Nanobody variants against a bacterial plasmid maintenance system killer protein

The site on this bacterial plasmid maintenance system killer protein mixes two kinds of chemistry. Its helices and loops place nonpolar side chains, which favor burial, beside arginines, lysines and glutamates, which are costly to strip of water unless given a polar partner. A binder has to accommodate both on one surface. All structures and binding effects described here are computed, and none is measured.

Target sequence: MIVSFNGKIVKDIWETNSSKSLPKELWIRSKALLTIMHSTSELNDLKIKGESPNIRLHKLKGDRKKYWSVTIKLPWAITFQFRNGEFSQVKIENYHRG

Starting nanobody (VHH) sequence: QVQLQESGGGLVQPGGSLRLSCAASGFTFSKKIMYWVRQAPEKGLEWVSVILPPGGNSYYADSVKGRFTVSRDNAKNTLYLQMNSLKPEDAAQYYCAKDDVDSKDGPSDVRGQGTQVTVSS

Backbone model:
């Protein structure tokens, strides 16, 4: 389950299904991913096979090595920490590095 | 080309049941995340449920949890929404939607024309 959010974009998607800063085409997928995270205690539920864009669950490196990432659509991702069945510091962010 | 066609809506009394269907074509249905969304007058789109490929994992908005069940039949390329214990606040145009972040025709989700659910109080 999600126990904390970080930032306005993810809170707006969670609370209102919309965001001024996130492209409109990504709102439904973002909400669906957040809902999956809130409804599960299993990190493996974020691993989905198929033709859809790769969710690409992976652990971040370096300064953010305690964080995981799933892809909404590049450059947009959801980042979070996961411990004891809980998702924390859940953030929607633009992962653009050119 | 992707096509989605919703059906099964209608008029029911509070506490009644409906089963919505979504016929899909033009893509590999069994490999896609599928959604139900709804829109009531003067409201934006509300996410209702999601089902992951190939099936078995489904999730719901809090407002419908325990009353609605999403399912898919990958052999028939059909998505379903069983709606039980319907309330006046469930009245809306219901759409199925496909996860389509790679659509070359523009934004985000692909939806059908929708099917109307009306709950008389």
């Amino acid at each position: 389950m999600i126990v904390s959010f970080n930032g306005k974009i993810v809170k707006d998607i969670w609370e209102t299904n919309s965001s001024k800063s996130l492209p409109k085409e990504l709102w439904i997928r973002s909400k669906a991913l957040l809902t999956i995270m809130h409804s599960t205690s299993e990190l493996n539920d974020l691993k989905i096979k198929g033709e859809s864009p790769n969710i690409r669950l992976h652990k971040l490196k370096g300064d953010r090595k305690k964080y995981w990432s799933v892809t909404i659509k590049l450059p947009w991702a959801i980042t979070f920490q996961f411990r004891n069945g809980e998702f924390s510091q859940v953030k929607i962010e633009n992962y653009h590095r050119g | 080309q992707v096509q989605l066609q919703e059906s099964g809506g209608g008029l029911v009394q509070p506490g009644g049941s409906l089963r919505l269907s979504c016929a899909a074509s033009g893509f590999t249905f069994s490999k896609k995340i599928m959604y139900w969304v709804r829109q009531a007058p003067e409201k934006g789109l509300e996410w209702v449920s999601v089902i992951l490929p190939p099936g078995g994992n489904s999730y719901y908005a809090d407002s419908v949890k325990g009353r609605f069940t999403v399912s898919r039949d990958n052999a028939k390329n059909t998505l379903y929404l069983q709606m039980n214990s319907l309330k006046p606040e469930d009245a809306a145009q219901y759409y199925c939607a496909k996860d389509d972040v790679d659509s070359k025709d523009g934004p985000s989700d692909v939806r059908g024309q929708g099917t109307q659910v009306t709950v008389s109080s």

Numbering runs sequentially along each chain and follows no antibody scheme. The starting nanobody meets the target with its three binding loops, CDR1 to CDR3, and with framework residues Val37 and Trp47. Each variant is built on the best design so far, called the baseline, and compared with it.

Entry for Lys32Tyr with Ile33Met: relative to the starting design, predicted binding improves greatly. In CDR1, Lys32 lies against target Glu51, whereas the tyrosine holds no steady contact, and binder Lys31 also leaves target Gly50. Met33 keeps the isoleucine's contact with target Ile48. Its flexible, unbranched chain may fit that nonpolar surface better, but the contacts do not explain so large a gain, and neither mutation is tested alone. Both enter the baseline.

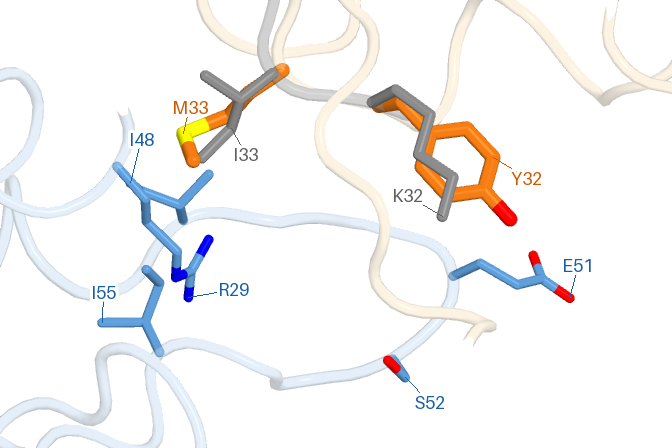
Lys32Tyr and Ile33Met near target Ile48, Glu51 and Ile55, with old side chains gray, new ones orange and target residues blue. Throughout, dashed lines are the polar contacts of just the one model drawn; only those that persist from model to model count as bonds in the text.

Leu52Tyr with Tyr59Arg appears severely detrimental to predicted binding. In the baseline's CDR2, Leu52 rests on target Ile48, and Tyr59 covers target Ile36 and Ser39. The variant cannot be placed reliably on the target, so its contacts are unknown. Extra bulk beside one isoleucine and a charge beside the other are both plausible liabilities. The pair is dropped.

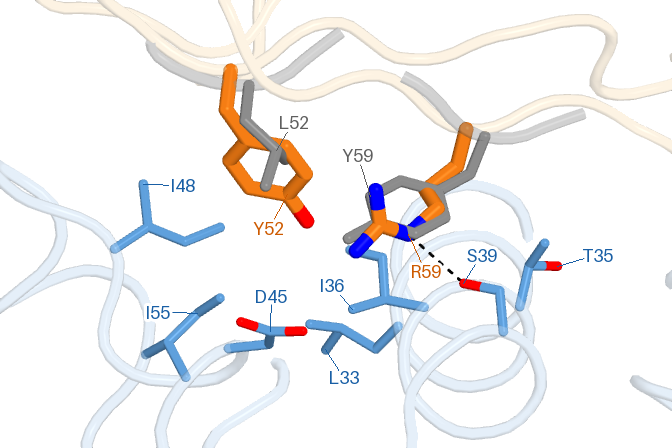
Leu52Tyr and Tyr59Arg with target Ile36, Ser39 and Ile48.

Here is the call for Tyr59Ser: computed binding is down. The serine still reaches target Ile36 and gives up Ser39 in exchange for Thr35, whose backbone it hydrogen-bonds. Binder Leu52 also gains contact with target Ile36. The new hydrogen bond apparently does not repay the loss of a broad aromatic surface, and Tyr59 stays.

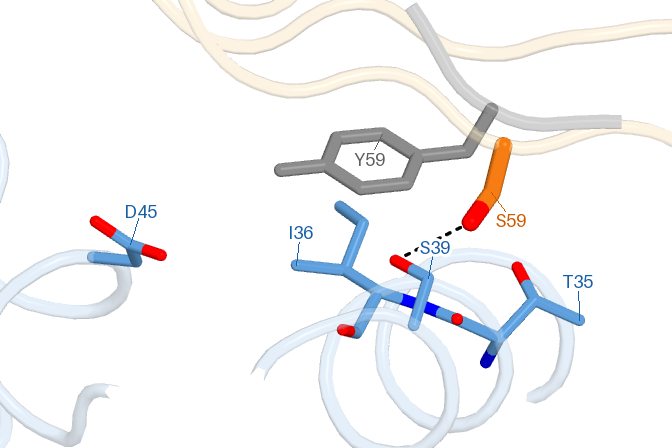
Tyr59Ser beside target Thr35, Ile36 and Ser39.

Introducing Val101Tyr and Ser108Leu is expected to raise binding. In CDR3, Val101 touches target Asn54, while the longer tyrosine reaches target Arg56 and Thr71. Position 108 trades a hydrogen bond to the backbone of target Glu25 for nonpolar contact with target Ile28, a natural partner for leucine. Elsewhere, the backbone of binder Lys104 gains a hydrogen bond to target Lys73, and binder Val50 leaves target Ile36. The credit cannot be divided, and both mutations are carried forward.

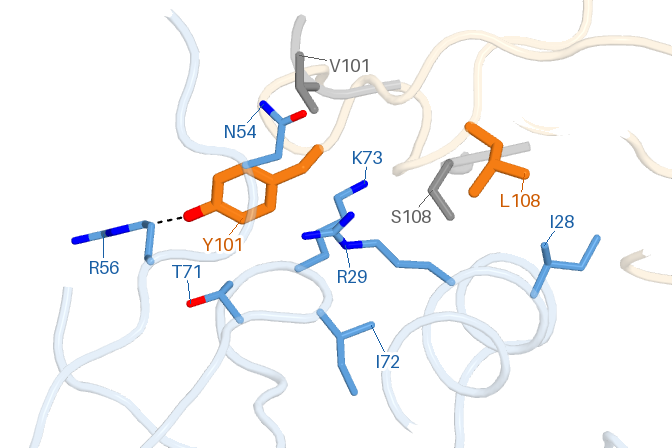
Val101Tyr and Ser108Leu with target Ile28, Asn54, Arg56 and Thr71.

Where Lys31Tyr and Tyr35Gly are made, modelled affinity falls steeply. In the baseline's CDR1, Lys31 forms a salt bridge with target Glu51, and Tyr35 leans on target Ile28. No dependable complex emerges for the variant. Tyrosine cannot supply the lysine's charge, and glycine probably leaves a cavity where the ring was, so either could be responsible. Neither is kept.

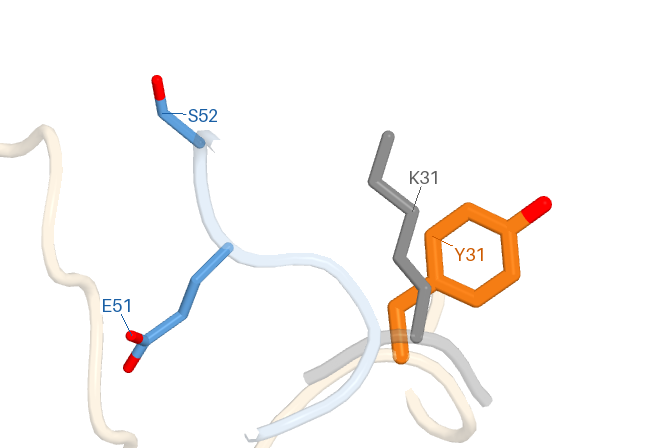
Lys31Tyr near target Glu51 and Ser52.

Entry for Pro107Glu: against the baseline, predicted binding deteriorates sharply. This CDR3 proline nestles against target Glu25, Leu26 and Arg29, but the glutamate only grazes Glu25. Binder Met33 also loses target Ile48, and the hydrogen bond from binder Lys104 to target Lys73 disappears. Proline probably provides both a compact contact surface and a restraint on the loop, and like charges may add repulsion. The baseline stands.

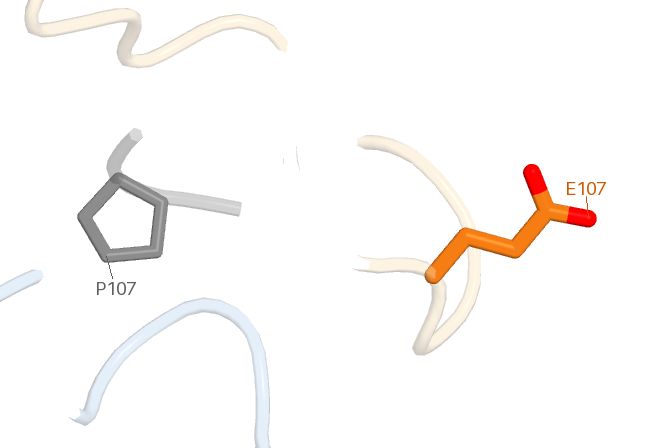
Pro107Glu with the old binder laid onto the new pose and no target residue near enough to draw.

Tyr35Asn with Val50Thr looks highly detrimental to computed binding. The ring of binder Tyr35 meets target Ile28, while the shorter asparagine only brushes target Ala32. In CDR2, Val50 lies at the edge of target Ala32 and Ile36, and threonine keeps only the faint Ala32 contact. Both mutations put polar groups beside a nonpolar helix face, where they likely shed water without compensation. Both are discarded.

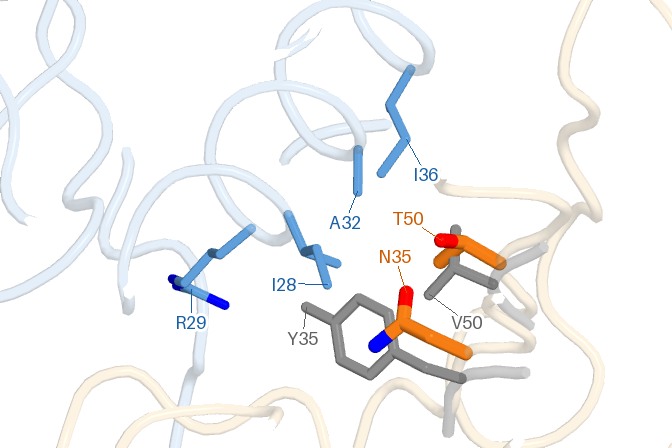
Tyr35Asn and Val50Thr facing target Ile28, Ala32 and Ile36.

The call for Asp99Thr with Ser103Asn is that predicted binding is far down. In CDR3, Asp99 forms a salt bridge with target Arg29, which the neutral threonine scarcely reaches, and position 103 loses its marginal contact with target Lys73. New hydrogen bonds join binder Tyr101 to target Arg29 and the binder's Met33 backbone to target Glu51, but binder Lys104, Pro107 and Leu108 each lose contact. The missing charge pair is a likely cause, though it is not isolated. The baseline is unchanged.

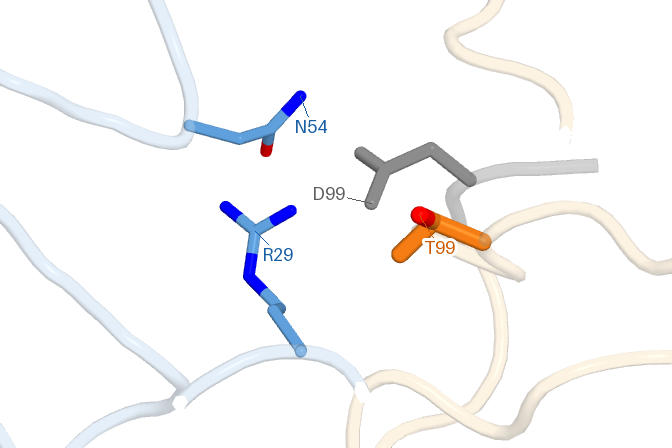
Asp99Thr beside target Arg29 and Asn54.

Introducing Met33Thr is predicted to lower binding greatly. In the current baseline, Met33 spans target Ile48 and Ile55, and the variant yields no trustworthy pose. Threonine is short, branched and polar, so it probably can neither reach across these loop isoleucines nor match their chemistry. Met33 is retained.

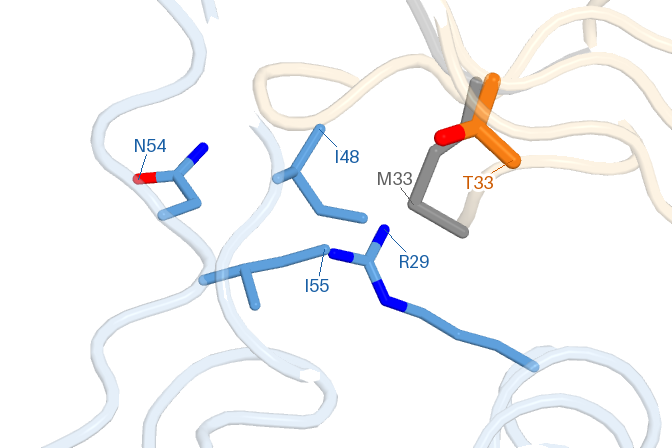
Met33Thr with target Ile48, Asn54 and Ile55.

Where Tyr59Val and Pro107Lys are made, expected affinity drops a long way. The pair removes the ring that covers target Ile36 and Ser39 along with the proline that meets target Glu25, Leu26 and Arg29. The resulting complex is too uncertain for contacts to be read. A lysine might in principle pair with target Glu25, but it would also sit near the positive Arg29. Neither mutation is adopted.

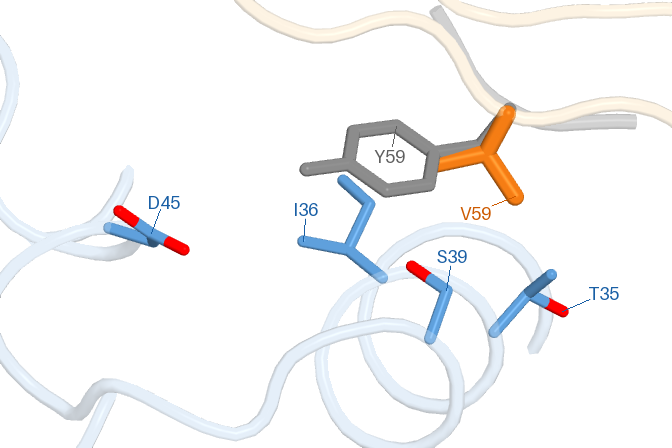
Tyr59Val near target Thr35, Ile36 and Ser39.

Entry for Gly106Arg: relative to the baseline, modelled binding deteriorates. This CDR3 glycine hardly meets target Lys73, while the arginine lies against target Glu25 and forms a salt bridge with it. However, binder Lys104 loses its hydrogen bond to target Lys73, and binder Pro107 comes off target Leu26. Glycine may permit a loop shape that is worth more than the added charge pair, and it stays.

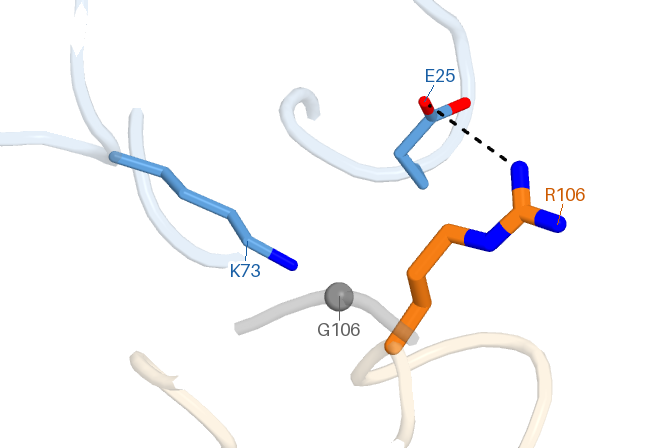
Gly106Arg with target Glu25 and Lys73.

Tyr35Val with Gly106Glu appears strongly detrimental to predicted binding. Valine is nonpolar but only skims target Ile28, where the tyrosine rests, and the glutamate finds no stable partner. Binder Asp99 gains packing against target Arg29, yet binder Met33 loses target Ile48 and binder Lys104 loses target Lys73. Shorter reach at position 35 and a disturbed CDR3 could both contribute. The variant is set aside.

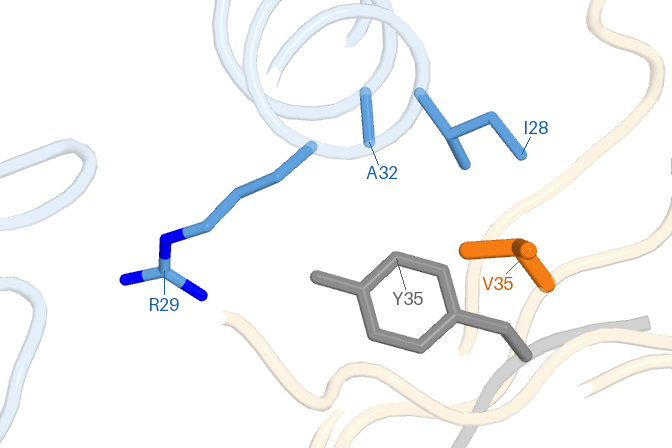
Tyr35Val facing target Ile28, Arg29 and Ala32.

Here is the call for Tyr101Val with Asp105Phe: computed binding is up. Returning to valine, position 101 exchanges target Arg56 and Thr71 for contact with target Arg29, and its backbone hydrogen-bonds to target Lys73 in place of binder Lys104. Binder Asp102 gains a salt bridge with target Arg56, while binder Pro107 leaves target Glu25. Position 105 stays peripheral, passing from the fringe of target Lys73 to that of Glu25, so the gain may come from a rearranged CDR3. Both mutations join the baseline.

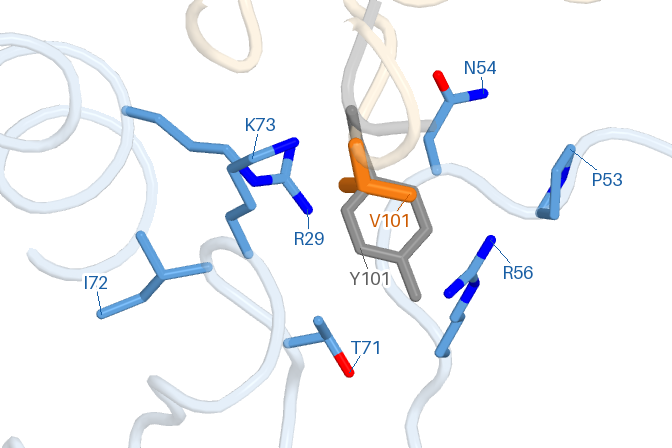
Tyr101Val among target Arg29, Arg56, Thr71 and Lys73.

Where Lys31Val and Val50Met are made, predicted affinity slips badly. Binder Lys31 has a salt bridge to target Glu51 and a backbone hydrogen bond to target Asn54, and valine makes only glancing contact with that loop. Met50 adds target Ala32 to the existing contact with Ile36, but binder Met33 loses target Asn54 and binder Val101 loses its bond to target Lys73. Lost charge pairing or crowding by the methionine could explain this. Neither is kept.

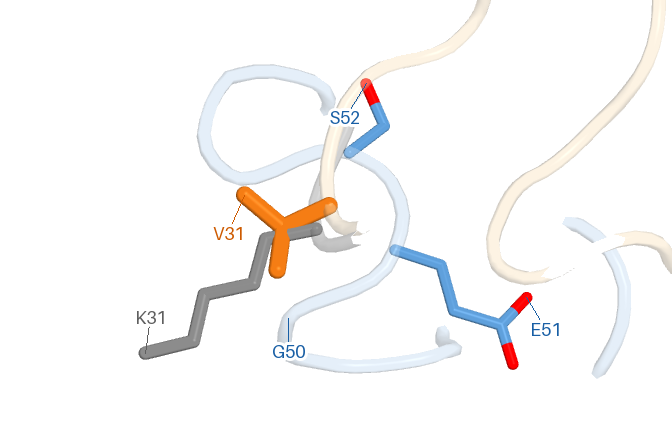
Lys31Val beside target Gly50, Glu51 and Ser52.

Introducing Val101Glu and Pro107Phe is expected to lower binding. The glutamate forms a salt bridge with target Arg56 but gives up valine's contacts with target Arg29 and Lys73. The phenylalanine keeps target Arg29 and swaps Leu26 for Ile28. Binder Tyr35 gains target Ala32, and binder Met33 loses target Asn54. Since binder Asp102 already pairs with target Arg56 in the baseline, another acid may add little, while losing proline may loosen the loop. The baseline holds.

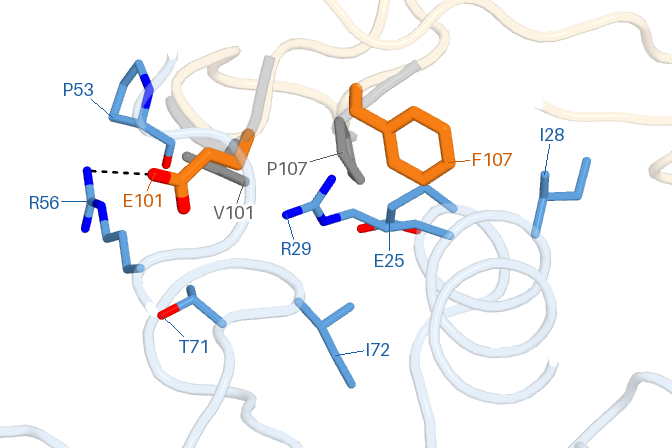
Val101Glu and Pro107Phe with target Ile28, Arg29 and Arg56.

Entry for Tyr59Val with Phe105Lys: compared with the baseline, computed binding deteriorates. Valine contacts target Thr35 and Ile36 but misses Ser39, and position 105 only brushes target Glu25 with either side chain. Binder Tyr35, Val50 and Leu52 gain contacts along the target helix, while binder Met33 loses target Asn54. The result resembles Tyr59Ser, which points to the missing ring without clearing the lysine. Both are dropped.

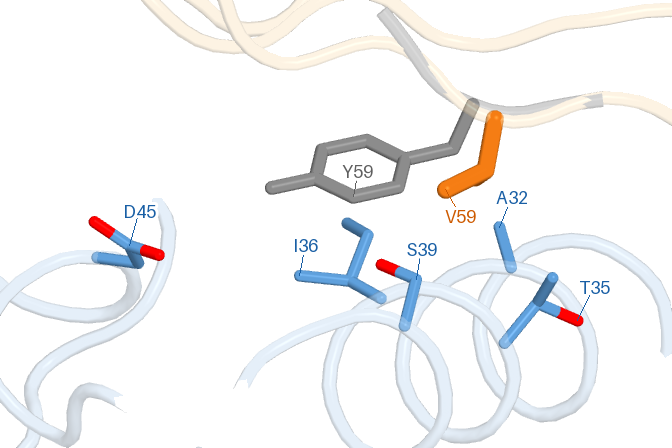
Tyr59Val with target Ala32, Thr35, Ile36 and Ser39.

Tyr35Phe appears beneficial to predicted binding. In this baseline the tyrosine only grazes target Ile28, Arg29 and Ala32, whereas phenylalanine settles onto Ile28 and Ala32. Binder Met33 loses target Asn54 here too, so that contact seems dispensable. Removing the hydroxyl probably lets the ring approach the nonpolar helix face without burying a polar group. The mutation is kept.

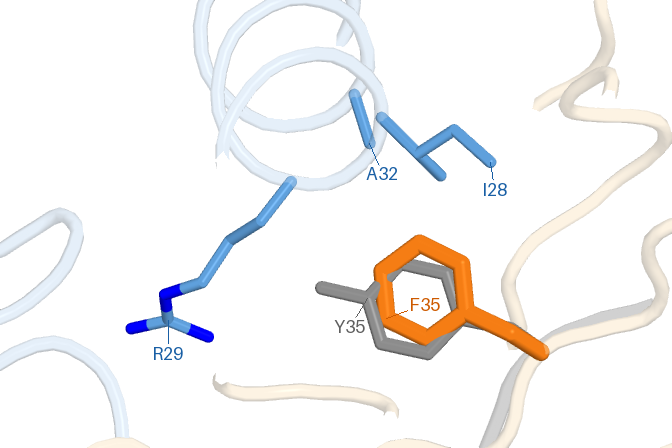
Tyr35Phe facing target Ile28, Arg29 and Ala32.

This last variant is the best overall, with a confidently modelled interface and far better predicted binding than the start. It differs from the start by Lys32Tyr, Ile33Met, Tyr35Phe, Asp105Phe and Ser108Leu.

Final sequence: QVQLQESGGGLVQPGGSLRLSCAASGFTFSKYMMFWVRQAPEKGLEWVSVILPPGGNSYYADSVKGRFTVSRDNAKNTLYLQMNSLKPEDAAQYYCAKDDVDSKFGPLDVRGQGTQVTVSS

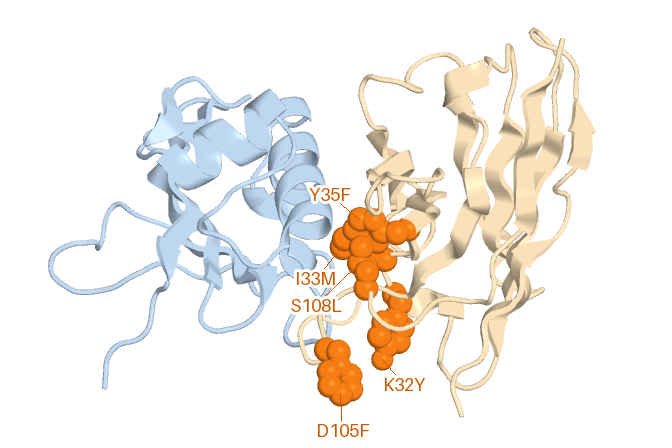
The final complex, with the target pale blue, the binder pale orange and side chains that differ from the start as orange spheres.

The predictions favor broad nonpolar cover for the target helix running through Ile28, Ala32 and Ile36. Binder Phe35, Val37, Leu45, Trp47 and Leu108 gather around target Ile28, and binder Tyr59 covers target Ile36 and Ser39. Aromatic rings fare best at binder positions 35 and 59, with no hydroxyl at 35. Target Ile48 is met by binder Leu52, Pro53 and Met33, where a long nonpolar chain also reaches target Ile55.

Around these patches, the predictions favor acids at binder positions 99 and 102 for target Arg29 and Arg56, with Gly106 and Pro107 preserved in CDR3. Binder Lys31 also seems worth keeping, although it is changed only alongside other mutations, and the separate value of Tyr32, Phe105 and Leu108 is likewise unresolved. The predictions disfavor shrinking the rings, placing short polar side chains against the target's isoleucines, and adding a salt bridge or hydrogen bond at the expense of existing packing.